Mutations in a nanobody against a mycobacterial hydrogenase formation chaperone

The target is a HypC/HybG/HupF family hydrogenase formation chaperone from Mycobacterium sp.

Target sequence: MCLGIPGQVVRMLDGYNDQVALVDVVGEHRKVNVGMLPEETFAPGDWVIIHMGFVVEKTDKAGAEEAMAGLKLMGSGGGEPEGIN

Starting nanobody, numbered sequentially along the chain: QVQLVETGGGLVQAGGSLRLSCAASGRTSSIKRMAWFRQAPGTEREFVALINDEGDTKYADSVKGRFVISRDNDKNMAYLQMNSLKSEDTAIYYCGAAVTDSGYLSSDEEAYAYWGQGTQVTVSS

Predicted structure:
């Protein structure tokens, strides 16, 4: 299982031989490498999972929401029922 | 994919009015924001106005109070009503569309994935 940061593709960036996308991550634009998935295509609006500056998975809105929920649980102490800060 | 076509440009006297239209086709349900930018010869493309899918708007200071952006979601249209036109408004006007779910009011052209070919507006004095 690959846990990463969900984002939404804004567009592919010119000048990077289709290797770099501009991705919206919680309202912030980041340049992200897509070269780990060479058989995939990426279009504006596509949902992706990002790990260490690379797209590692193409997903959908529901999968992105699941990934965000998982990150919040890990960030608040790995699933404690109370004390989520 | 989204295609955008601008219409309504032309020659108008200073102090006059024009209404630009932007027709969207294709995957129009994905459009979250529509915006107008403009570019005069020898300059960079500059933000004019935007409207998001909730109806919130933002304007460049240079057009505030003179231009009004609106959107008809049923017809997949955005409009720019331009009043009190000045010679400085002469430019090619471009319609842009953004498809990310983020609700911020970004005036950065990089946030817009789709563009039309533009329509010329010329304001004579």

Every structure described here, and every gain, loss or lack of change in binding, is a computational estimate rather than a measurement.

The first mutant has histidine in place of Thr100 and tryptophan in place of Glu110, both in the nanobody's CDR3, and modeling suggests that it binds far more loosely than the parent sequence. Thr100 normally rests against the target's Gln8, Val10 and Asp24, while Glu110 makes a backbone hydrogen bond to target Arg11 and touches Leu22. The mutant cannot be placed reliably on the target. Rings may be too bulky for this strand surface, but either mutation could be responsible.

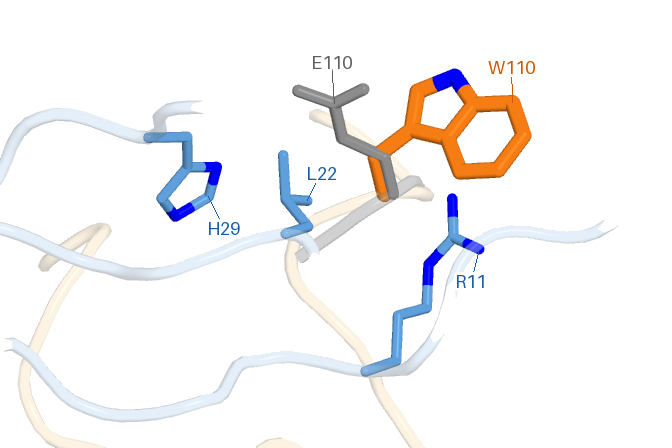
Tryptophan (orange) in place of Glu110 (gray), laid onto the parent's pose, with target Arg11, Leu22 and His29 in blue. Only one of the repeated predictions is pictured each time, with dashes for its possible hydrogen bonds; some don't hold up in repeat predictions, and the text doesn't count them.

With isoleucine in place of the nanobody's Ser102, the predicted interface is much less stable than that of the parent sequence. The serine only grazes target Asp24 and Gly27, yet without it no convincing complex emerges. A branched hydrocarbon probably suits the space beside a carboxylate less well than a small hydroxyl does.

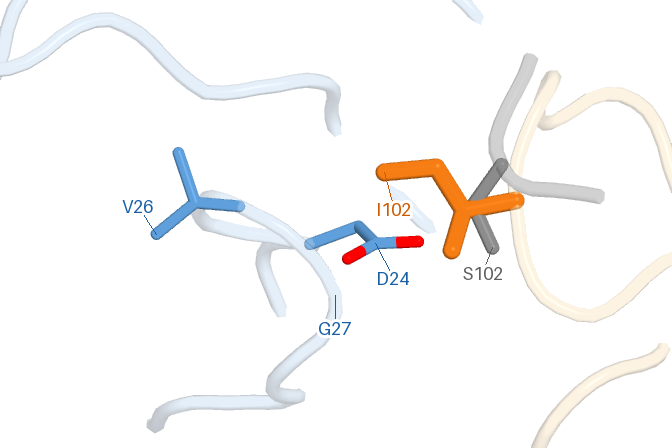
Isoleucine in place of Ser102, with target Asp24, Val26 and Gly27.

Asparagine in place of Glu110, together with valine in place of Ala111, gives the nanobody a lower computed affinity. Asparagine shortens and neutralizes the side chain near target Arg11, and valine adds bulk where alanine just brushes target Val10 and His29. The binding geometry is uncertain, and the two effects cannot be separated.

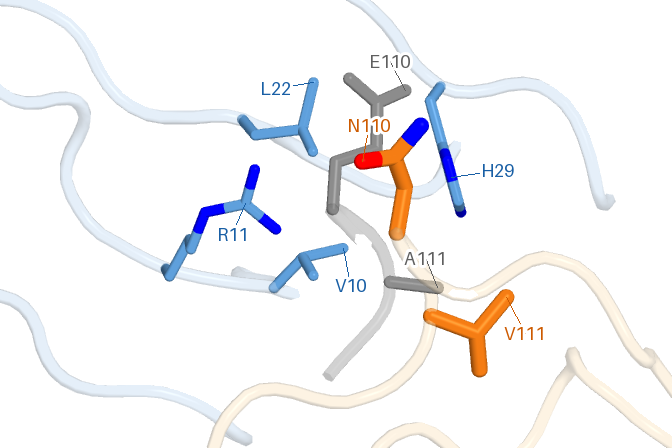
Asparagine in place of Glu110 and valine in place of Ala111, with target Val10, Arg11, Leu22 and His29.

For threonine in place of Glu110 alone, predicted affinity goes down. There is no dependable model to show what becomes of the contacts with target Arg11 and Leu22, but this single mutation suggests that glutamate's reach or charge matters.

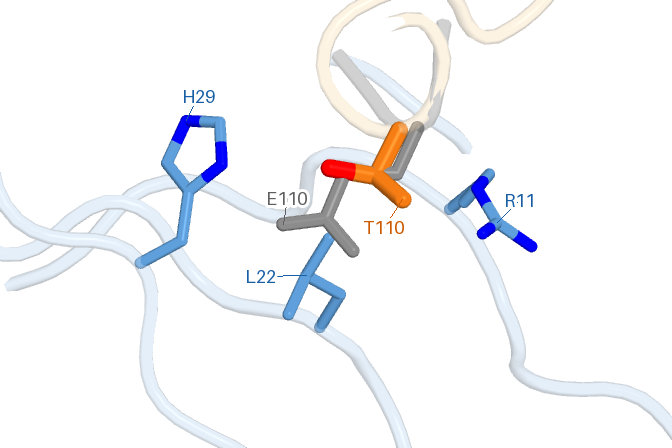
Threonine in place of Glu110, with target Arg11, Leu22 and His29.

With glutamate in place of Thr100 and threonine in place of Tyr104, the nanobody's expected affinity stands below that of the parent sequence. The first mutation brings an acid close to target Asp24, and the second removes a ring that lies on target Gly27. Repulsion between the acids is a reasonable guess, though the mutant's placement is unresolved and neither mutation is tested alone.

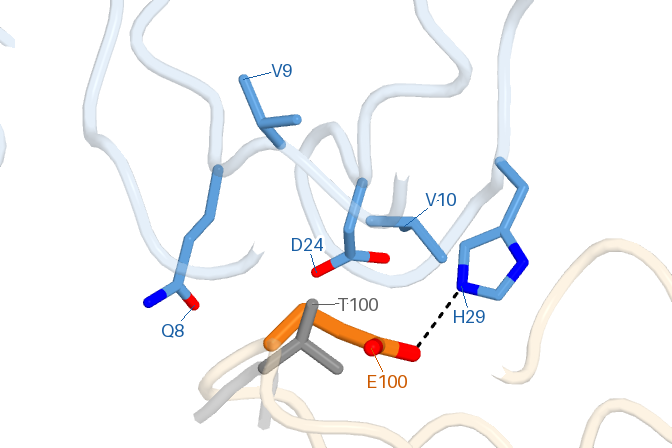
Glutamate in place of Thr100, with target Gln8, Val10 and Asp24.

The modeled complex suggests that leucine in place of Tyr104 tightens binding. Leucine keeps no consistent contact where tyrosine touched target Gly27, and the nanobody's Thr100 also loses its packing against target Asp24. The contacts therefore do not explain the gain, although the loop may settle more easily without the large ring. This mutant becomes the parent sequence.

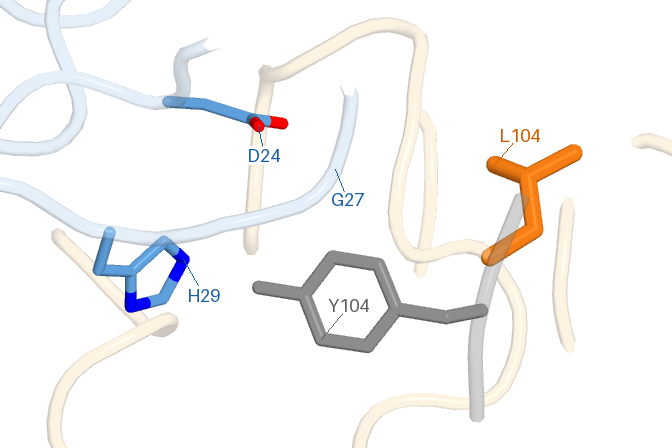
Leucine in place of Tyr104, with target Asp24, Gly27 and His29.

With isoleucine in place of Val99 in CDR3, the interface is predicted to be far less stable. Valine sits against Pro44 in a target loop, and the mutant finds no well-defined way to bind. Isoleucine is only a methylene larger, so I suspect there is very little spare room here.

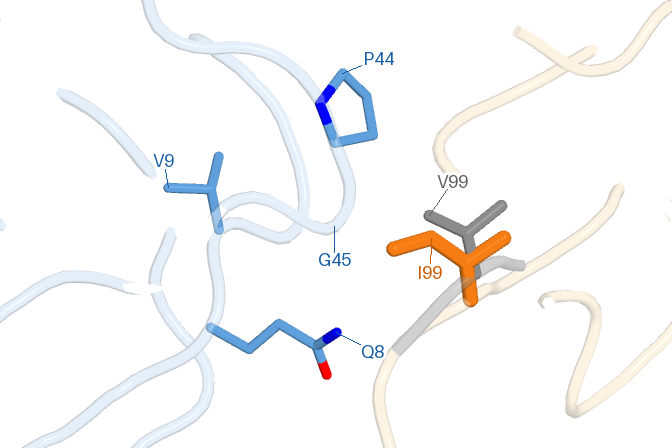
Isoleucine in place of Val99, with target Gln8, Val9, Pro44 and Gly45.

Phenylalanine in place of the nanobody's Tyr114 gives a computed affinity similar to that of the parent sequence. Either ring lies against target Pro44, which suggests that the hydroxyl adds little. The nanobody's Thr100 regains its contact with target Asp24 without evident benefit, and the tyrosine stays.

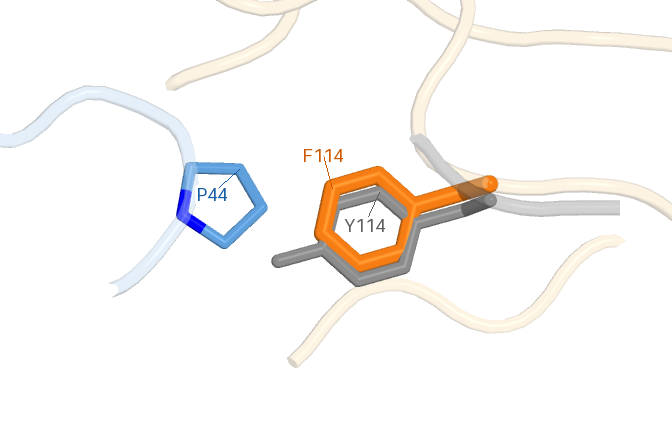
Phenylalanine in place of Tyr114, with target Pro44.

For proline in place of the neighboring Ala113, predicted affinity falls sharply. The alanine also leans on target Pro44, and the mutant yields no trustworthy complex. Proline restricts the backbone and removes its amide hydrogen, either of which could distort this end of CDR3.

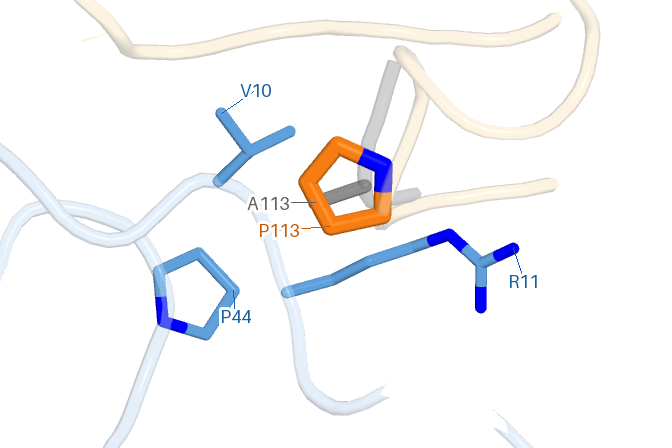
Proline in place of Ala113, with target Val10, Arg11 and Pro44.

With isoleucine in place of Glu110 and histidine in place of Tyr112, the nanobody's expected affinity is below that of the parent sequence. In the current parent, Glu110 hydrogen bonds to target His29 and lies against it, besides engaging Arg11 and Leu22. Isoleucine touches Arg11 and Leu22 but loses the hydrogen bonds, while histidine gives up the tyrosine's marginal contact with Arg11. The lost polar bonds are a likely cause, though the histidine may contribute.

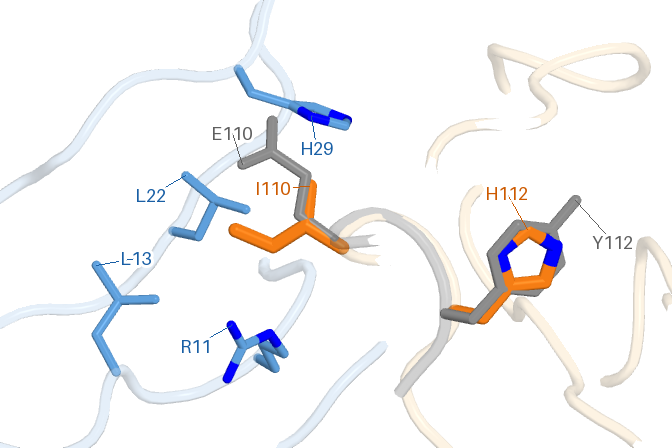
Isoleucine in place of Glu110 and histidine in place of Tyr112, with target Arg11, Leu13, Leu22 and His29.

Modeling suggests that glutamate in place of Asp101, combined with lysine in place of Leu105, strengthens the nanobody's binding. Glutamate preserves the aspartate's backbone hydrogen bond to target Gln8, its packing against Trp47 and its salt bridge to Lys61, and now also lies against that helical lysine. On the nanobody, Lys105 reaches target His29 where leucine had no lasting contact, and Leu104 comes to rest on target Gly27. Longer reach could help at either mutated position, so neither gets sole credit. Both pass into the parent sequence.

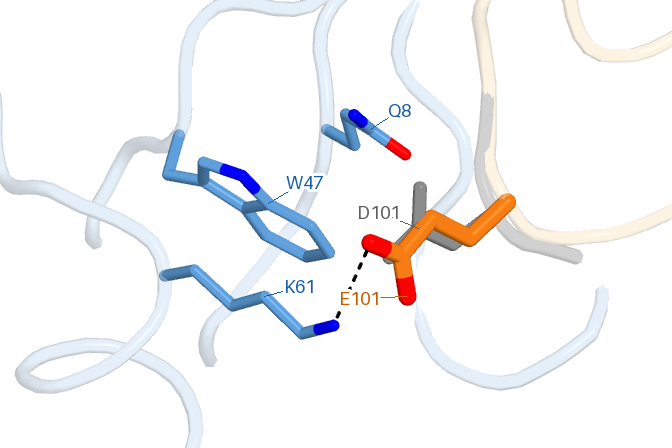
Glutamate in place of Asp101, with target Gln8, Trp47 and Lys61.

With serine in place of Glu101 and glycine in place of Leu104 in CDR3, the modeled interface is much less stable. No reliable arrangement is found, but serine cannot form the salt bridge to target Lys61, and glycine removes the side chain that now lies along target Gly27, Glu28 and His29. Lost charge pairing and a floppier loop are both plausible causes.

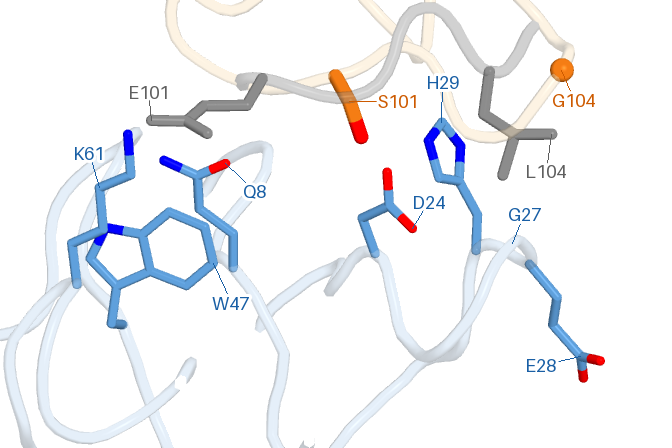
Serine in place of Glu101 and glycine in place of Leu104, laid onto the parent's pose, with target Gln8, Gly27, Glu28, His29, Trp47 and Lys61.

Methionine in place of the nanobody's Glu110 lowers the computed affinity. It touches target Arg11, but the hydrogen bonds to Arg11 and His29 disappear, as does the packing against Leu22 and His29. Methionine has comparable reach, so the carboxylate seems to be what this site favors.

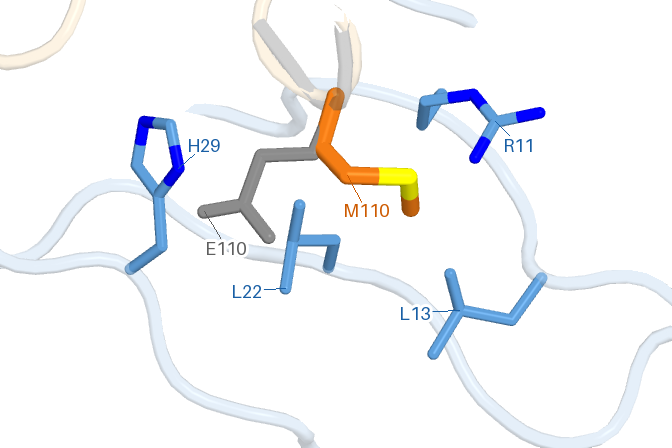
Methionine in place of Glu110, with target Arg11, Leu13, Leu22 and His29.

For glutamate in place of the nanobody's Leu104, predicted affinity drops. The new residue no longer holds onto the target from Gly27 to His29, and the nanobody's Glu101 loses its packing against target Lys61. A negative charge may be unwelcome near the target's Asp24 and Glu28.

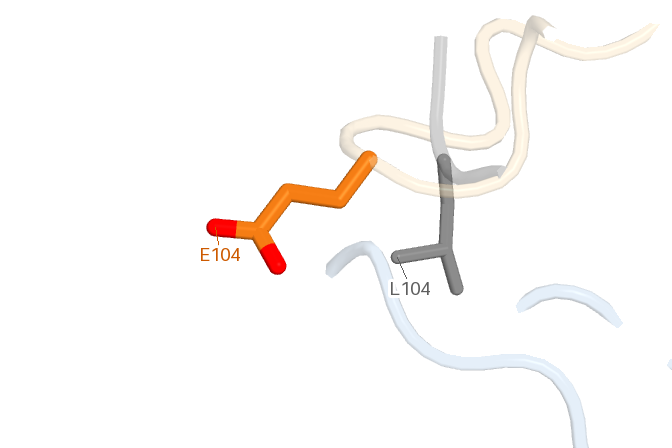
Glutamate in place of Leu104, with the parent laid onto the new pose and no target residue near enough to draw.

With alanine in place of Leu104, expected affinity stands above that of the parent sequence. Alanine keeps the contact with target Gly27 and trades the packing against Glu28 and His29 for a backbone hydrogen bond to His29. Its small methyl group probably lets the main chain approach more closely. The alanine is carried forward into the parent sequence.

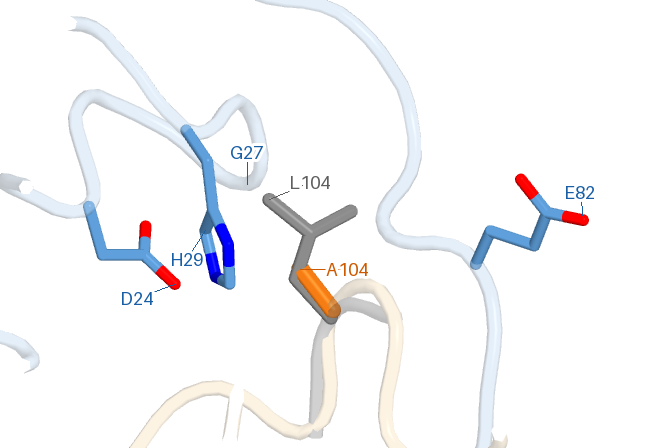
Alanine in place of Leu104, with the parent laid onto the new pose, beside target Asp24, Gly27, His29 and Glu82.

With tryptophan in place of Arg33 in CDR1, the predicted interface is less stable. Arginine lies against the target's terminal Asn85 and hydrogen bonds to its backbone. Tryptophan makes no persistent contact, and the bond from nanobody Ala104 to target His29 goes too. A flexible, positively charged donor may suit the end of the chain better than a rigid ring.

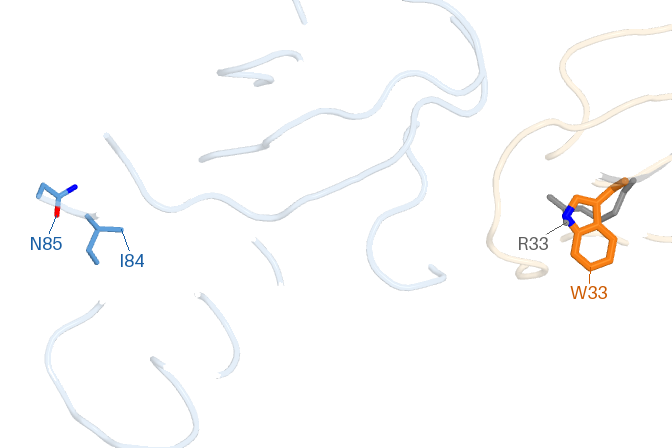
Tryptophan in place of Arg33, with target Ile84 and Asn85.

Lysine in place of the nanobody's Tyr112 gives a far lower computed affinity. The tyrosine only skims target Arg11 and the mutant cannot be positioned with confidence, so direct contacts do not account for a loss this large. The ring may support the fold of CDR3, or the lysine may be repelled by Arg11.

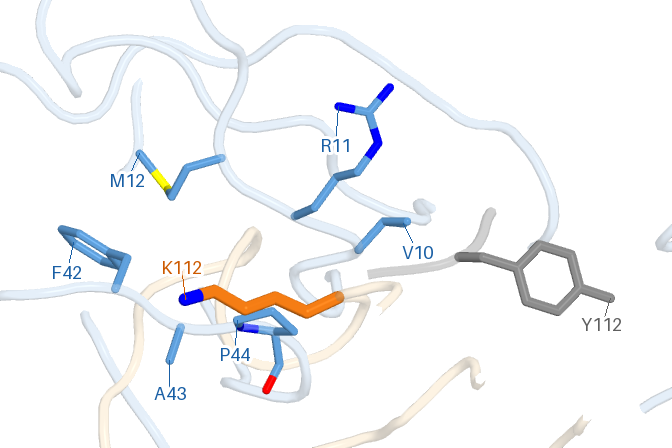
Lysine in place of Tyr112, laid onto the parent's pose, with target Val10, Arg11, Met12 and Pro44.

For tyrosine in place of Arg33 with valine in place of Glu101, the nanobody's predicted affinity goes down steeply. Tyrosine lets go of target Asn85, while valine loses target Gln8, Trp47 and Lys61 and only brushes Asp24 and His29. The nanobody shifts, so that its Thr100 gains a hydrogen bond to target Gln8, but its Ser102 loses one to target Asp24 and its Ala104 parts from target Gly27 and His29. Removing both anchors at once probably lets it slide, though their shares are unknown.

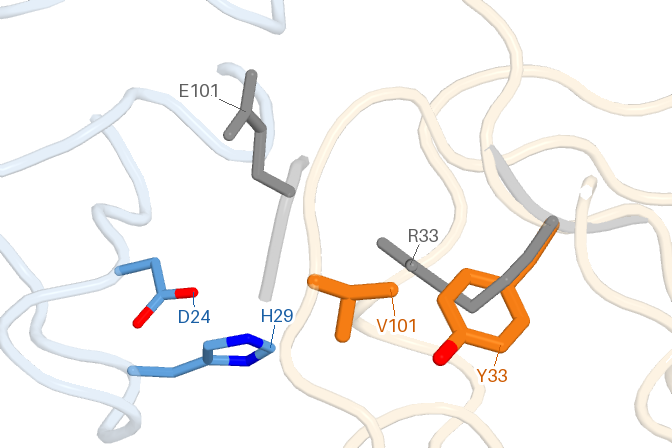
Valine in place of Glu101 and tyrosine in place of Arg33, with the parent laid onto the new pose, beside target Asp24 and His29.

The best design overall has glutamate in place of Asp101, alanine in place of Tyr104 and lysine in place of Leu105. It is predicted to bind far better than the starting nanobody, and its interface is modeled with confidence.

Final sequence: QVQLVETGGGLVQAGGSLRLSCAASGRTSSIKRMAWFRQAPGTEREFVALINDEGDTKYADSVKGRFVISRDNDKNMAYLQMNSLKSEDTAIYYCGAAVTESGAKSSDEEAYAYWGQGTQVTVSS

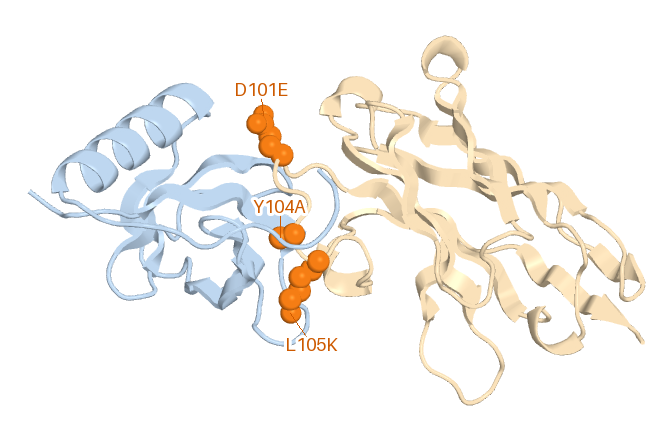
The whole final complex, with the target pale blue, the nanobody pale orange and the side chains that differ from the start as orange spheres.

The predictions favor a binder whose CDR3 carries most of the interface, anchored by acidic side chains. Glutamate at 101 pairs with target Lys61 beside Gln8 and Trp47, and does better than aspartate when introduced along with lysine at 105, which touches target His29. Glutamate at 110 engages target Arg11, Leu22 and His29, and every mutant lacking it fares worse. Against the target's strands and the Gly27 loop, small uncharged residues are favored: threonine at 100, serine at 102 to bond with target Asp24, and alanine at 104 for a backbone bond to target His29.

Around target Pro44, the models prefer valine at 99, alanine at 113 and a ring at 114, where tyrosine and phenylalanine serve about equally. The target's terminal Ile84 and Asn85 are held by the nanobody's Arg33, with Leu50, Asn52, Gly103 and Ser106 adding contacts that no mutation tests. Tyrosine at 112 is worth keeping despite its slight contact. On the nanobody, the predictions argue against extra bulk at 99 or 102, an acid at 104, lysine at 112, proline at 113, an aromatic residue at 33, and giving up the negative charge at 101 or 110.